Reshaping a nanobody against the toxin YoeB

The starting design is a 122-residue nanobody modelled against the strands and loops of the toxin YoeB from the Parcubacteria group. The structures here are computed, and each swap's effect is inferred from a predicted interface rather than measured.

Target: MLIIYPSKKFEKSYKQLPKQIKIKAKQKDLIFRENPFDSRLKTHKLKGELKECYAYSVDYSYRVLFHFINRKTVLYLDIGTHRIYQ

Starting nanobody: QVQLQESGGGLVQAGGSLRLSCAAAGRTFSNYTMGWFRQAPGKEREFVGTMLWALGEAYYADSVKGRFIISRDNAKNTVYLQMNSLKPEDTAVYYCAATKPRDGEGYPEIYWGQGTQVTVSS

Folding the sequences together gives this model.
Amino acid sequence: MLIIYPSKKFEKSYKQLPKQIKIKAKQKDLIFRENPFDSRLKTHKLKGELKECYAYSVDYSYRVLFHFINRKTVLYLDIGTHRIYQ
Amino acid sequence: QVQLQESGGGLVQAGGSLRLSCAAAGRTFSNYTMGWFRQAPGKEREFVGTMLWALGEAYYADSVKGRFIISRDNAKNTVYLQMNSLKPEDTAVYYCAATKPRDGEGYPEIYWGQGTQVTVSS
Repeated sequence: MLIIYPSKKFEKSYKQLPKQIKIKAKQKDLIFRENPFDSRLKTHKLKGELKECYAYSVDYSYRVLFHFINRKTVLYLDIGTHRIYQ
Repeated sequence: QVQLQESGGGLVQAGGSLRLSCAAAGRTFSNYTMGWFRQAPGKEREFVGTMLWALGEAYYADSVKGRFIISRDNAKNTVYLQMNSLKPEDTAVYYCAATKPRDGEGYPEIYWGQGTQVTVSS
């Protein structure tokens, strides 16, 4: 089970989400904590300026941007409707 | 593939300050994210803070926010942890960590330093 540290930016972005997206985000967060590479998440490494980061899908439009601090610990960096920096 | 060396630990009075350094050597240093962890006697190793290299942003555990500051010197391949307003609860071995994400291979590669002792006396 992963340990999640939300960044200040993630918390601000999360608070501004539509209610239905918050519900979906909570569901995907549970899946993520058990297995960050579960196929339902479509987890992938990013490129360019975000090469230290990964993203997973909340739904068709919304993504969580995150970074592995270590193998058990993850930093949530942002959540949003379009590609987080590309 | 990266070697990490922490320095700057020691004994300090409560309320004092210390600055830890972590020097990294390796051809792909710019591909690693640098972070700090600590382990007190009888406790699990816990996250202290990390500096995302490409983004230039730092994130801290709640227990150290406002007291600890991570900075970096790209020319020296070194990351620092400035620890202010130290408390006896900050007593621990402090470890530097370097993390490199993997494409399509799951979890990232993680490298640890040897650790440096910080002791904060009452």

Numbering is sequential along each chain, not an antibody scheme. The binder's first two binding loops, CDR1 and CDR2, converge on target Glu52. The third, CDR3, lies across target Phe37, Lys45, Tyr54 and Phe68, while two framework phenylalanines rest on target Ile69. Each trial alters the baseline, meaning the best design so far.

Trial 1 makes S30I and Y32K in CDR1. Judged against the baseline, the predicted hold on the target is neither firmer nor looser. Neither original residue has a steady contact, nor does Ile30, and Lys32 only grazes target Glu52. Both positions seem peripheral, and the swaps are dropped.

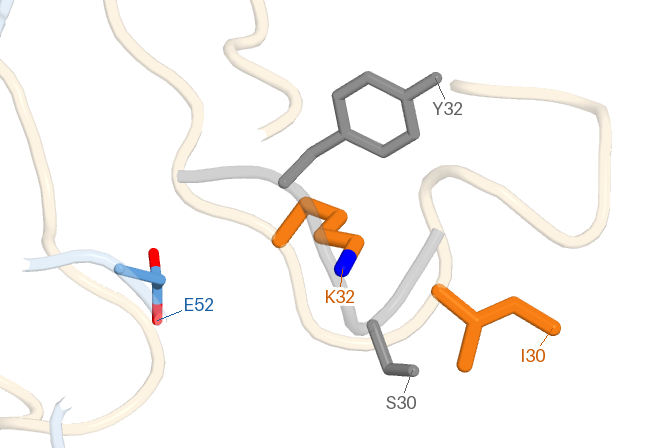
Y32K and S30I with target Glu52, showing old side chains in gray, new ones in orange and the target in blue. Throughout, dashed lines are the polar contacts of just the one model drawn; the text counts only contacts that most of the models share.

Trial 2 brings P101E and P108I to CDR3, and the pair greatly weakens predicted binding. Pro101 had rested on target Lys45, Glu52 and Tyr54, and Pro108 on target Phe68. The variant cannot be placed reliably, so its contacts are unknown. Losing two prolines may loosen the loop, and Glu101 could repel target Glu52. The baseline stands.

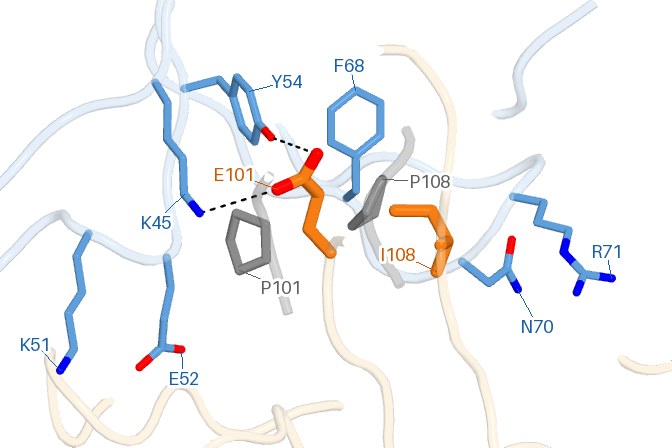
P101E and P108I with target Lys45, Glu52, Tyr54 and Phe68.

Trial 3 makes W53F and A54L in CDR2, a variant expected to bind about as well as the baseline. Both positions keep their hydrogen bonds to target Glu52, made through the binder's backbone, which may explain the tolerance. Leu54 adds packing against target Glu49 and Leu50, but CDR3 loses bonds to target Ile69 and Tyr54. Neither swap is kept.

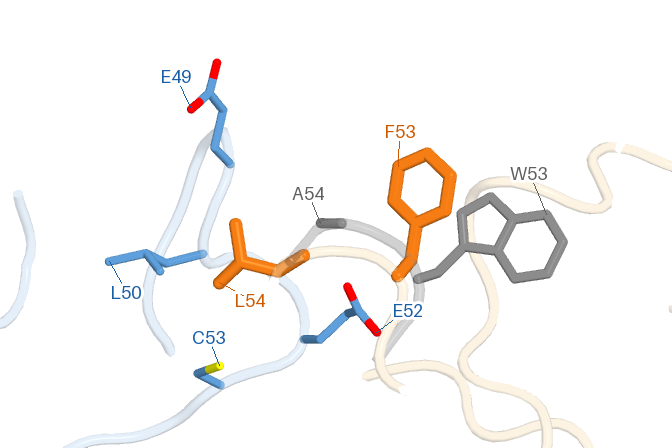
A54L and W53F with target Glu49, Leu50 and Glu52.

Trial 4 tries G106M and Y107T in CDR3. With these swaps, recognition of the target is predicted to deteriorate. Gly106 had bonded through its backbone to target Tyr54, and Tyr107 had covered target Pro36, Phe37, Phe68 and Arg71. No dependable pose emerges, but threonine may be too short for that largely hydrophobic patch, or methionine too bulky for the loop. Both are discarded.

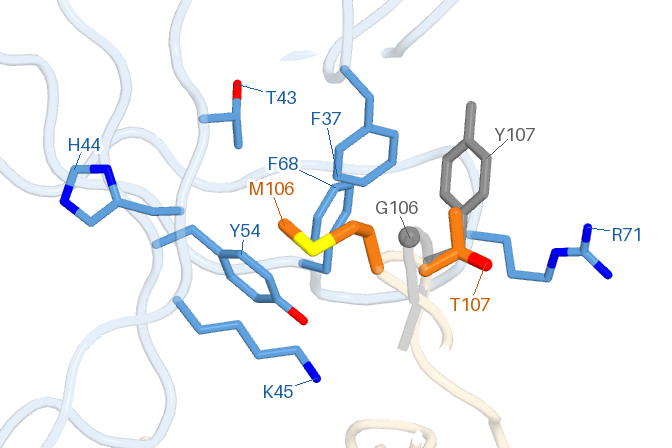
G106M and Y107T with target Phe37, Tyr54, Phe68 and Arg71.

Trial 5 pairs T33V in CDR1 with Y59G in CDR2, and the modelled complex is looser than the baseline's. The new placement is uncertain. Still, valine lacks the hydroxyl with which Thr33 bonded to target Glu52, and glycine has nothing to replace Tyr59's packing on target Ser7 and Leu75. Either loss could matter, and neither swap stays.

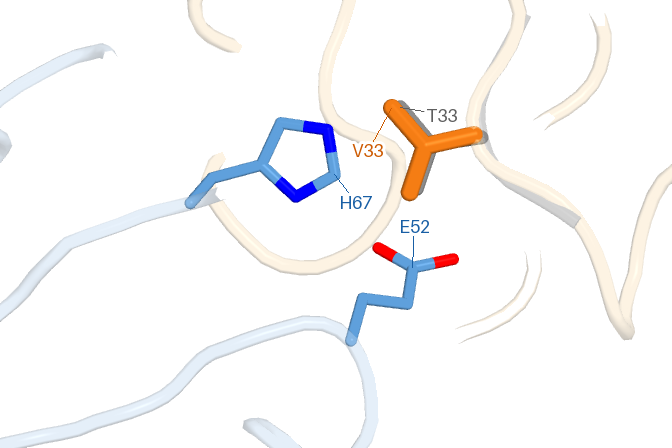
T33V with target Glu52 and His67.

Trial 6 makes E105S and I110V in CDR3. With both included, the binder is expected to outbind the baseline. Glu105 had no steady partner, whereas Ser105 settles against target Phe37, perhaps because a small neutral residue suits that ring. Val110 keeps isoleucine's contact with target Asn70, and Pro108 gains a backbone hydrogen bond to target Arg71. This becomes the baseline.

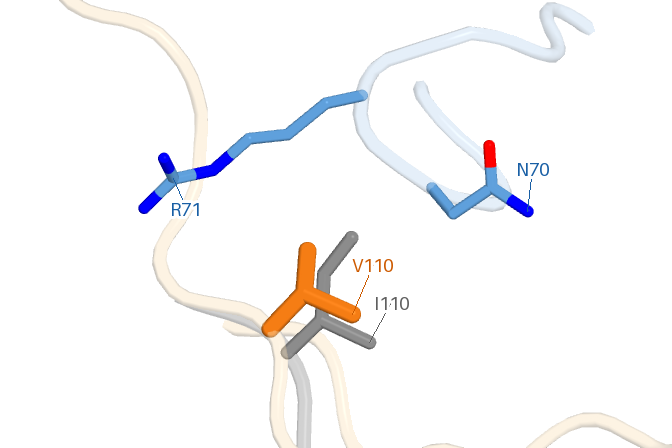
I110V with target Asn70 and Arg71.

Trial 7 introduces T33S and W53Q, and the predicted hold is firmer than the baseline's. Ser33 gives up threonine's packing on target His67 but retains the hydrogen bond to target Glu52. Gln53 preserves the backbone bond to that same glutamate, and Ala54 now reaches target Glu49. These small shifts do not clearly explain the gain. Both swaps carry forward.

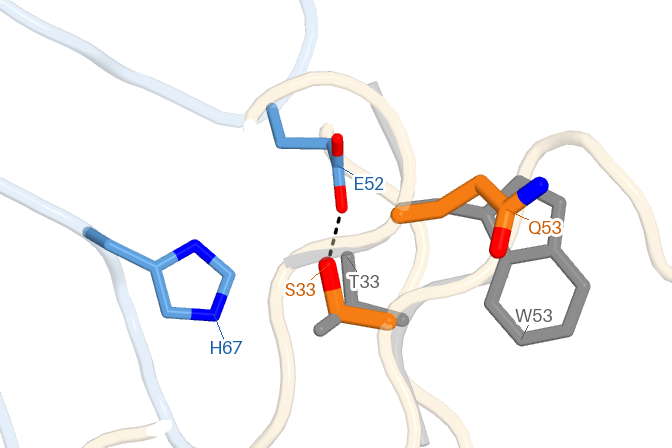
T33S and W53Q with target Glu52 and His67.

Trial 8 combines S105G and Y107L, with no appreciable effect on predicted binding. Position 105 loses its contact with target Phe37. Leu107 falls short of target Pro36 but still covers target Phe37, Phe68 and Arg71, suggesting that a sizeable hydrophobic side chain can stand in for the ring. The baseline is unchanged.

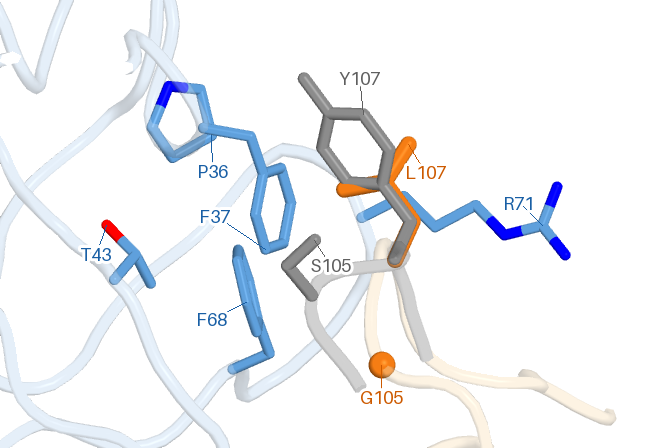
Y107L and S105G with target Pro36, Phe37, Phe68 and Arg71.

Trial 9 makes S33A and P101F, a variant expected to bind less avidly than the baseline. Ala33 loses the hydrogen bond to target Glu52. Phe101 keeps proline's partners and adds target His67, while Arg102 loses its backbone bond to target Tyr54. The extra packing apparently fails to repay the lost bonds, and the pair is dropped.

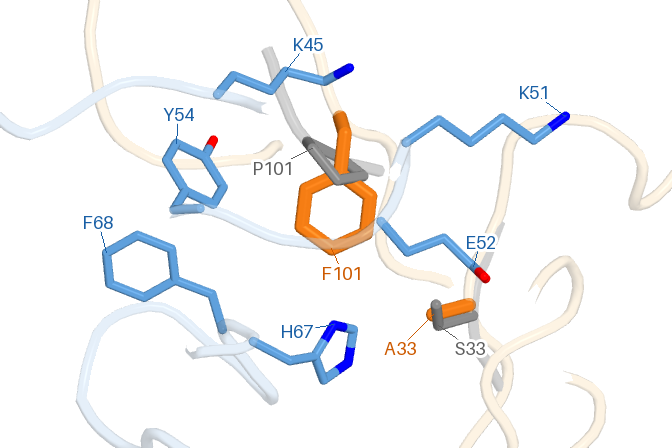
P101F and S33A with target Lys45, Glu52, Tyr54 and His67.

Trial 10 tries S33E and L55S. Once they are made, predicted recognition deteriorates sharply. The nanobody adopts a different pose, with Glu33 against target Ile3 instead of bonded to target Glu52. Ser55 has no steady contact where leucine met target Leu50. Repulsion between the glutamates and lost hydrophobic packing are both plausible causes. Neither swap is kept.

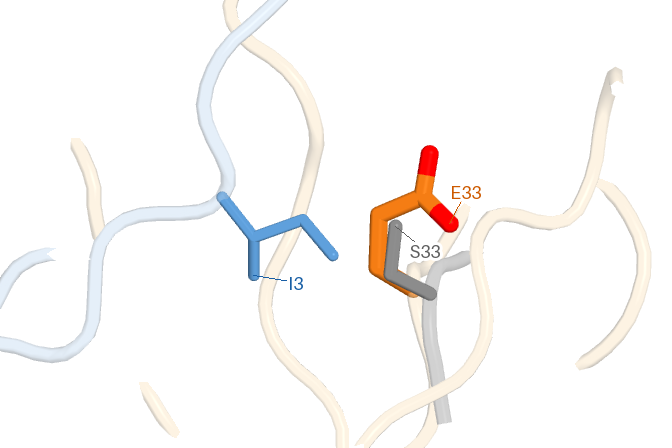
S33E with target Ile3, the old binder laid onto the new pose.

Trial 11 pairs P101W with Y107G, and the modelled complex is far looser than the baseline's. Trp101 extends beyond proline's footprint to target His67 and Phe68 and bonds to the backbone of target Glu52. Gly107, however, only brushes target Phe37, vacating tyrosine's patch. Bulk at one site seems no substitute for bulk at the other, and the baseline stands.

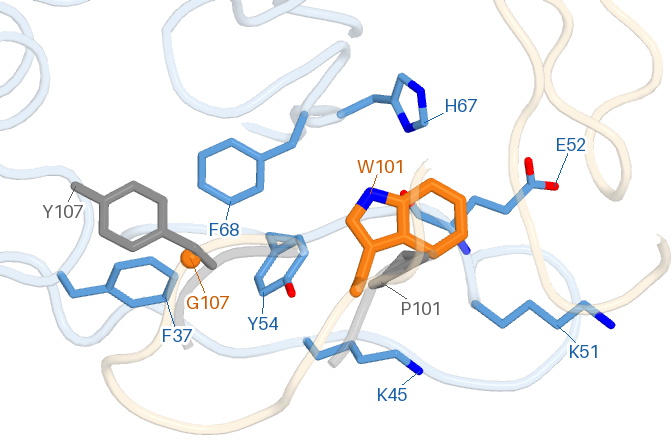
P101W and Y107G with target Phe37, Glu52, His67 and Phe68.

Trial 12 makes L55E and Y107Q. Carrying both, the binder is predicted to fall far short of the baseline. Glu55 only skims target Leu50, where leucine had packed, and of tyrosine's partners Gln107 retains just target Phe37. Both swaps put polar groups against greasy surfaces, a likely mismatch, and both are discarded.

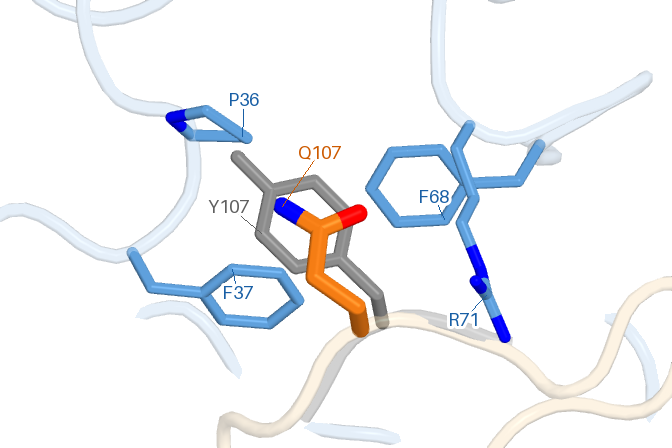
Y107Q with target Pro36, Phe37, Phe68 and Arg71.

Trial 13 introduces G104S and G106S in CDR3. Compared with the baseline, the computed hold is firmer. Gly104 had shared a backbone-to-backbone hydrogen bond with target Lys45. Ser104 also bonds to that backbone and adds packing against target His44, while Ser106 keeps glycine's backbone bond to target Tyr54. Serine may add contact without crowding the loop. This is the new baseline.

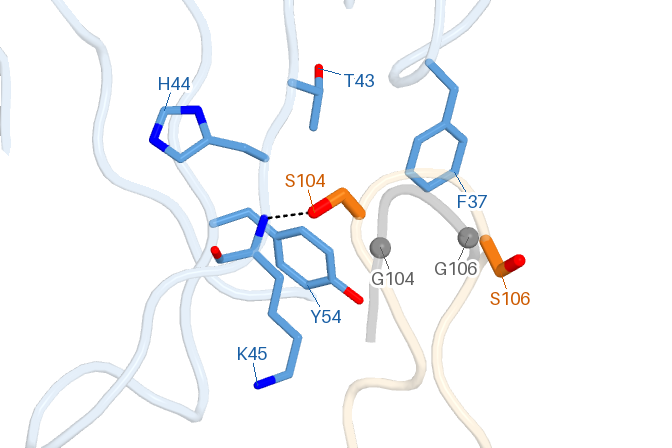
G104S and G106S with target His44, Lys45 and Tyr54.

Trial 14 combines S105V and S106W, which greatly weaken predicted binding. Ser105 by now only grazes target Phe37; Val105 makes a backbone bond to target Lys45. Trp106 keeps the bond to target Tyr54 and spreads over target Phe37, Thr43 and Lys45. Yet Ser104 loses its grip on target His44 and Lys45, suggesting that the larger neighbours displace it. Both serines stay.

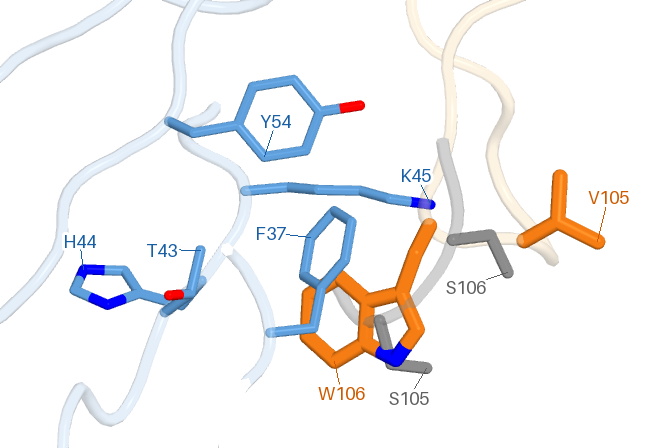
S106W and S105V with target Phe37, Thr43, His44 and Lys45.

Trial 15 makes P101G and E109D in CDR3, a variant expected to bind more avidly than the baseline. Gly101 only brushes target Lys45 and Tyr54, where proline had packed. Asp109 just reaches target Arg71, whereas glutamate had no steady contact. The contacts do not explain the gain, though glycine might let the loop settle more comfortably. Both swaps carry forward.

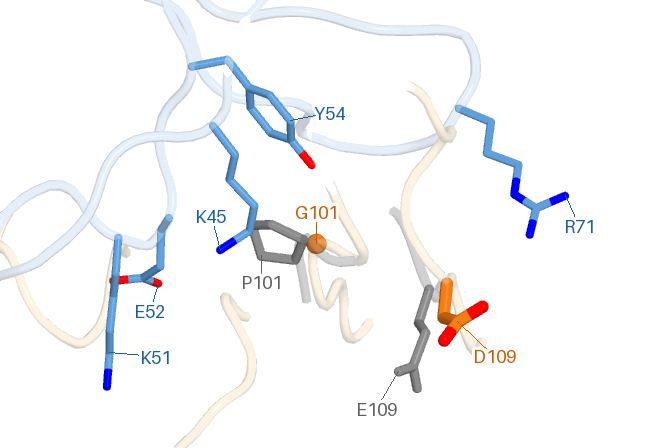
P101G and E109D with target Lys45, Tyr54 and Arg71.

Trial 16 tries S106Y and Y107K, and recognition is predicted to deteriorate severely. Tyr106 only skims target Phe37 and Tyr54, as serine does in this baseline. Lys107 abandons the hydrophobic patch and packs only against the like-charged target Arg71. Ser104 again loses target His44 and Lys45, perhaps because of bulk at 106. The swaps are dropped.

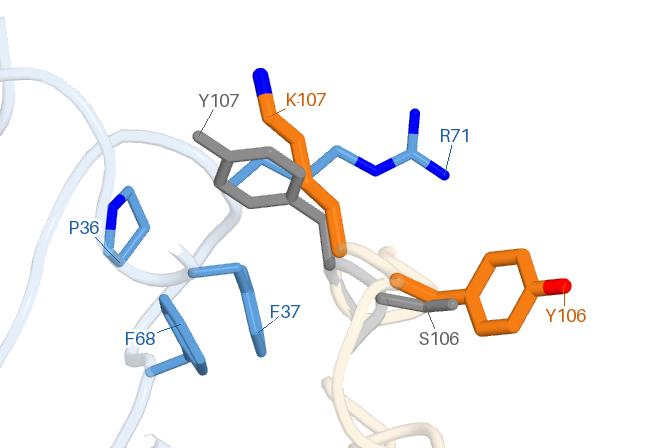
Y107K and S106Y with target Pro36, Phe37, Phe68 and Arg71.

The best design overall comes from trial 15 and carries T33S, W53Q, P101G, G104S, E105S, G106S, E109D and I110V. It is predicted to bind far better than the start, with a confidently modelled interface.

Final nanobody: QVQLQESGGGLVQAGGSLRLSCAAAGRTFSNYSMGWFRQAPGKEREFVGTMLQALGEAYYADSVKGRFIISRDNAKNTVYLQMNSLKPEDTAVYYCAATKGRDSSSYPDVYWGQGTQVTVSS

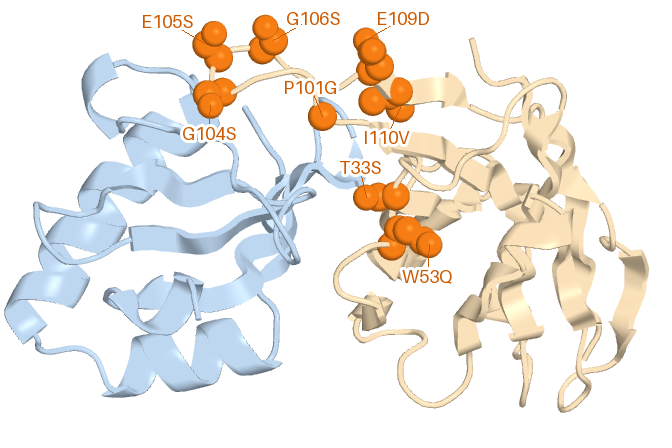
The final complex, with the target pale blue, the binder pale orange and side chains that differ from the start as orange spheres.

Because the swaps come in pairs, preferences at single positions are inferences. The predictions favor surrounding target Glu52 with hydrogen bonds, from a small hydroxyl side chain at binder position 33 and from the backbone at 53 and 54, where side chains can vary. They also favor tyrosine or leucine at binder position 107, covering target Phe37 and Phe68. In support, binder Phe37 and Phe47 rest on target Ile69, binder Tyr59 on target Leu75, and binder Pro108 on target Phe68 and Arg71.

Elsewhere in CDR3, the predictions favor small residues: glycine at 101 and serines at 104 to 106, with Ser104 against target His44 and Lys45. They argue against bulk at 101 or 106, losing the hydroxyl at 33, trading Leu55 for a polar residue, and putting a tiny, strongly polar or charged residue at 107. In these models, YoeB wants its glutamate bonded and its hydrophobic patch covered, with compact side chains along the loop in between.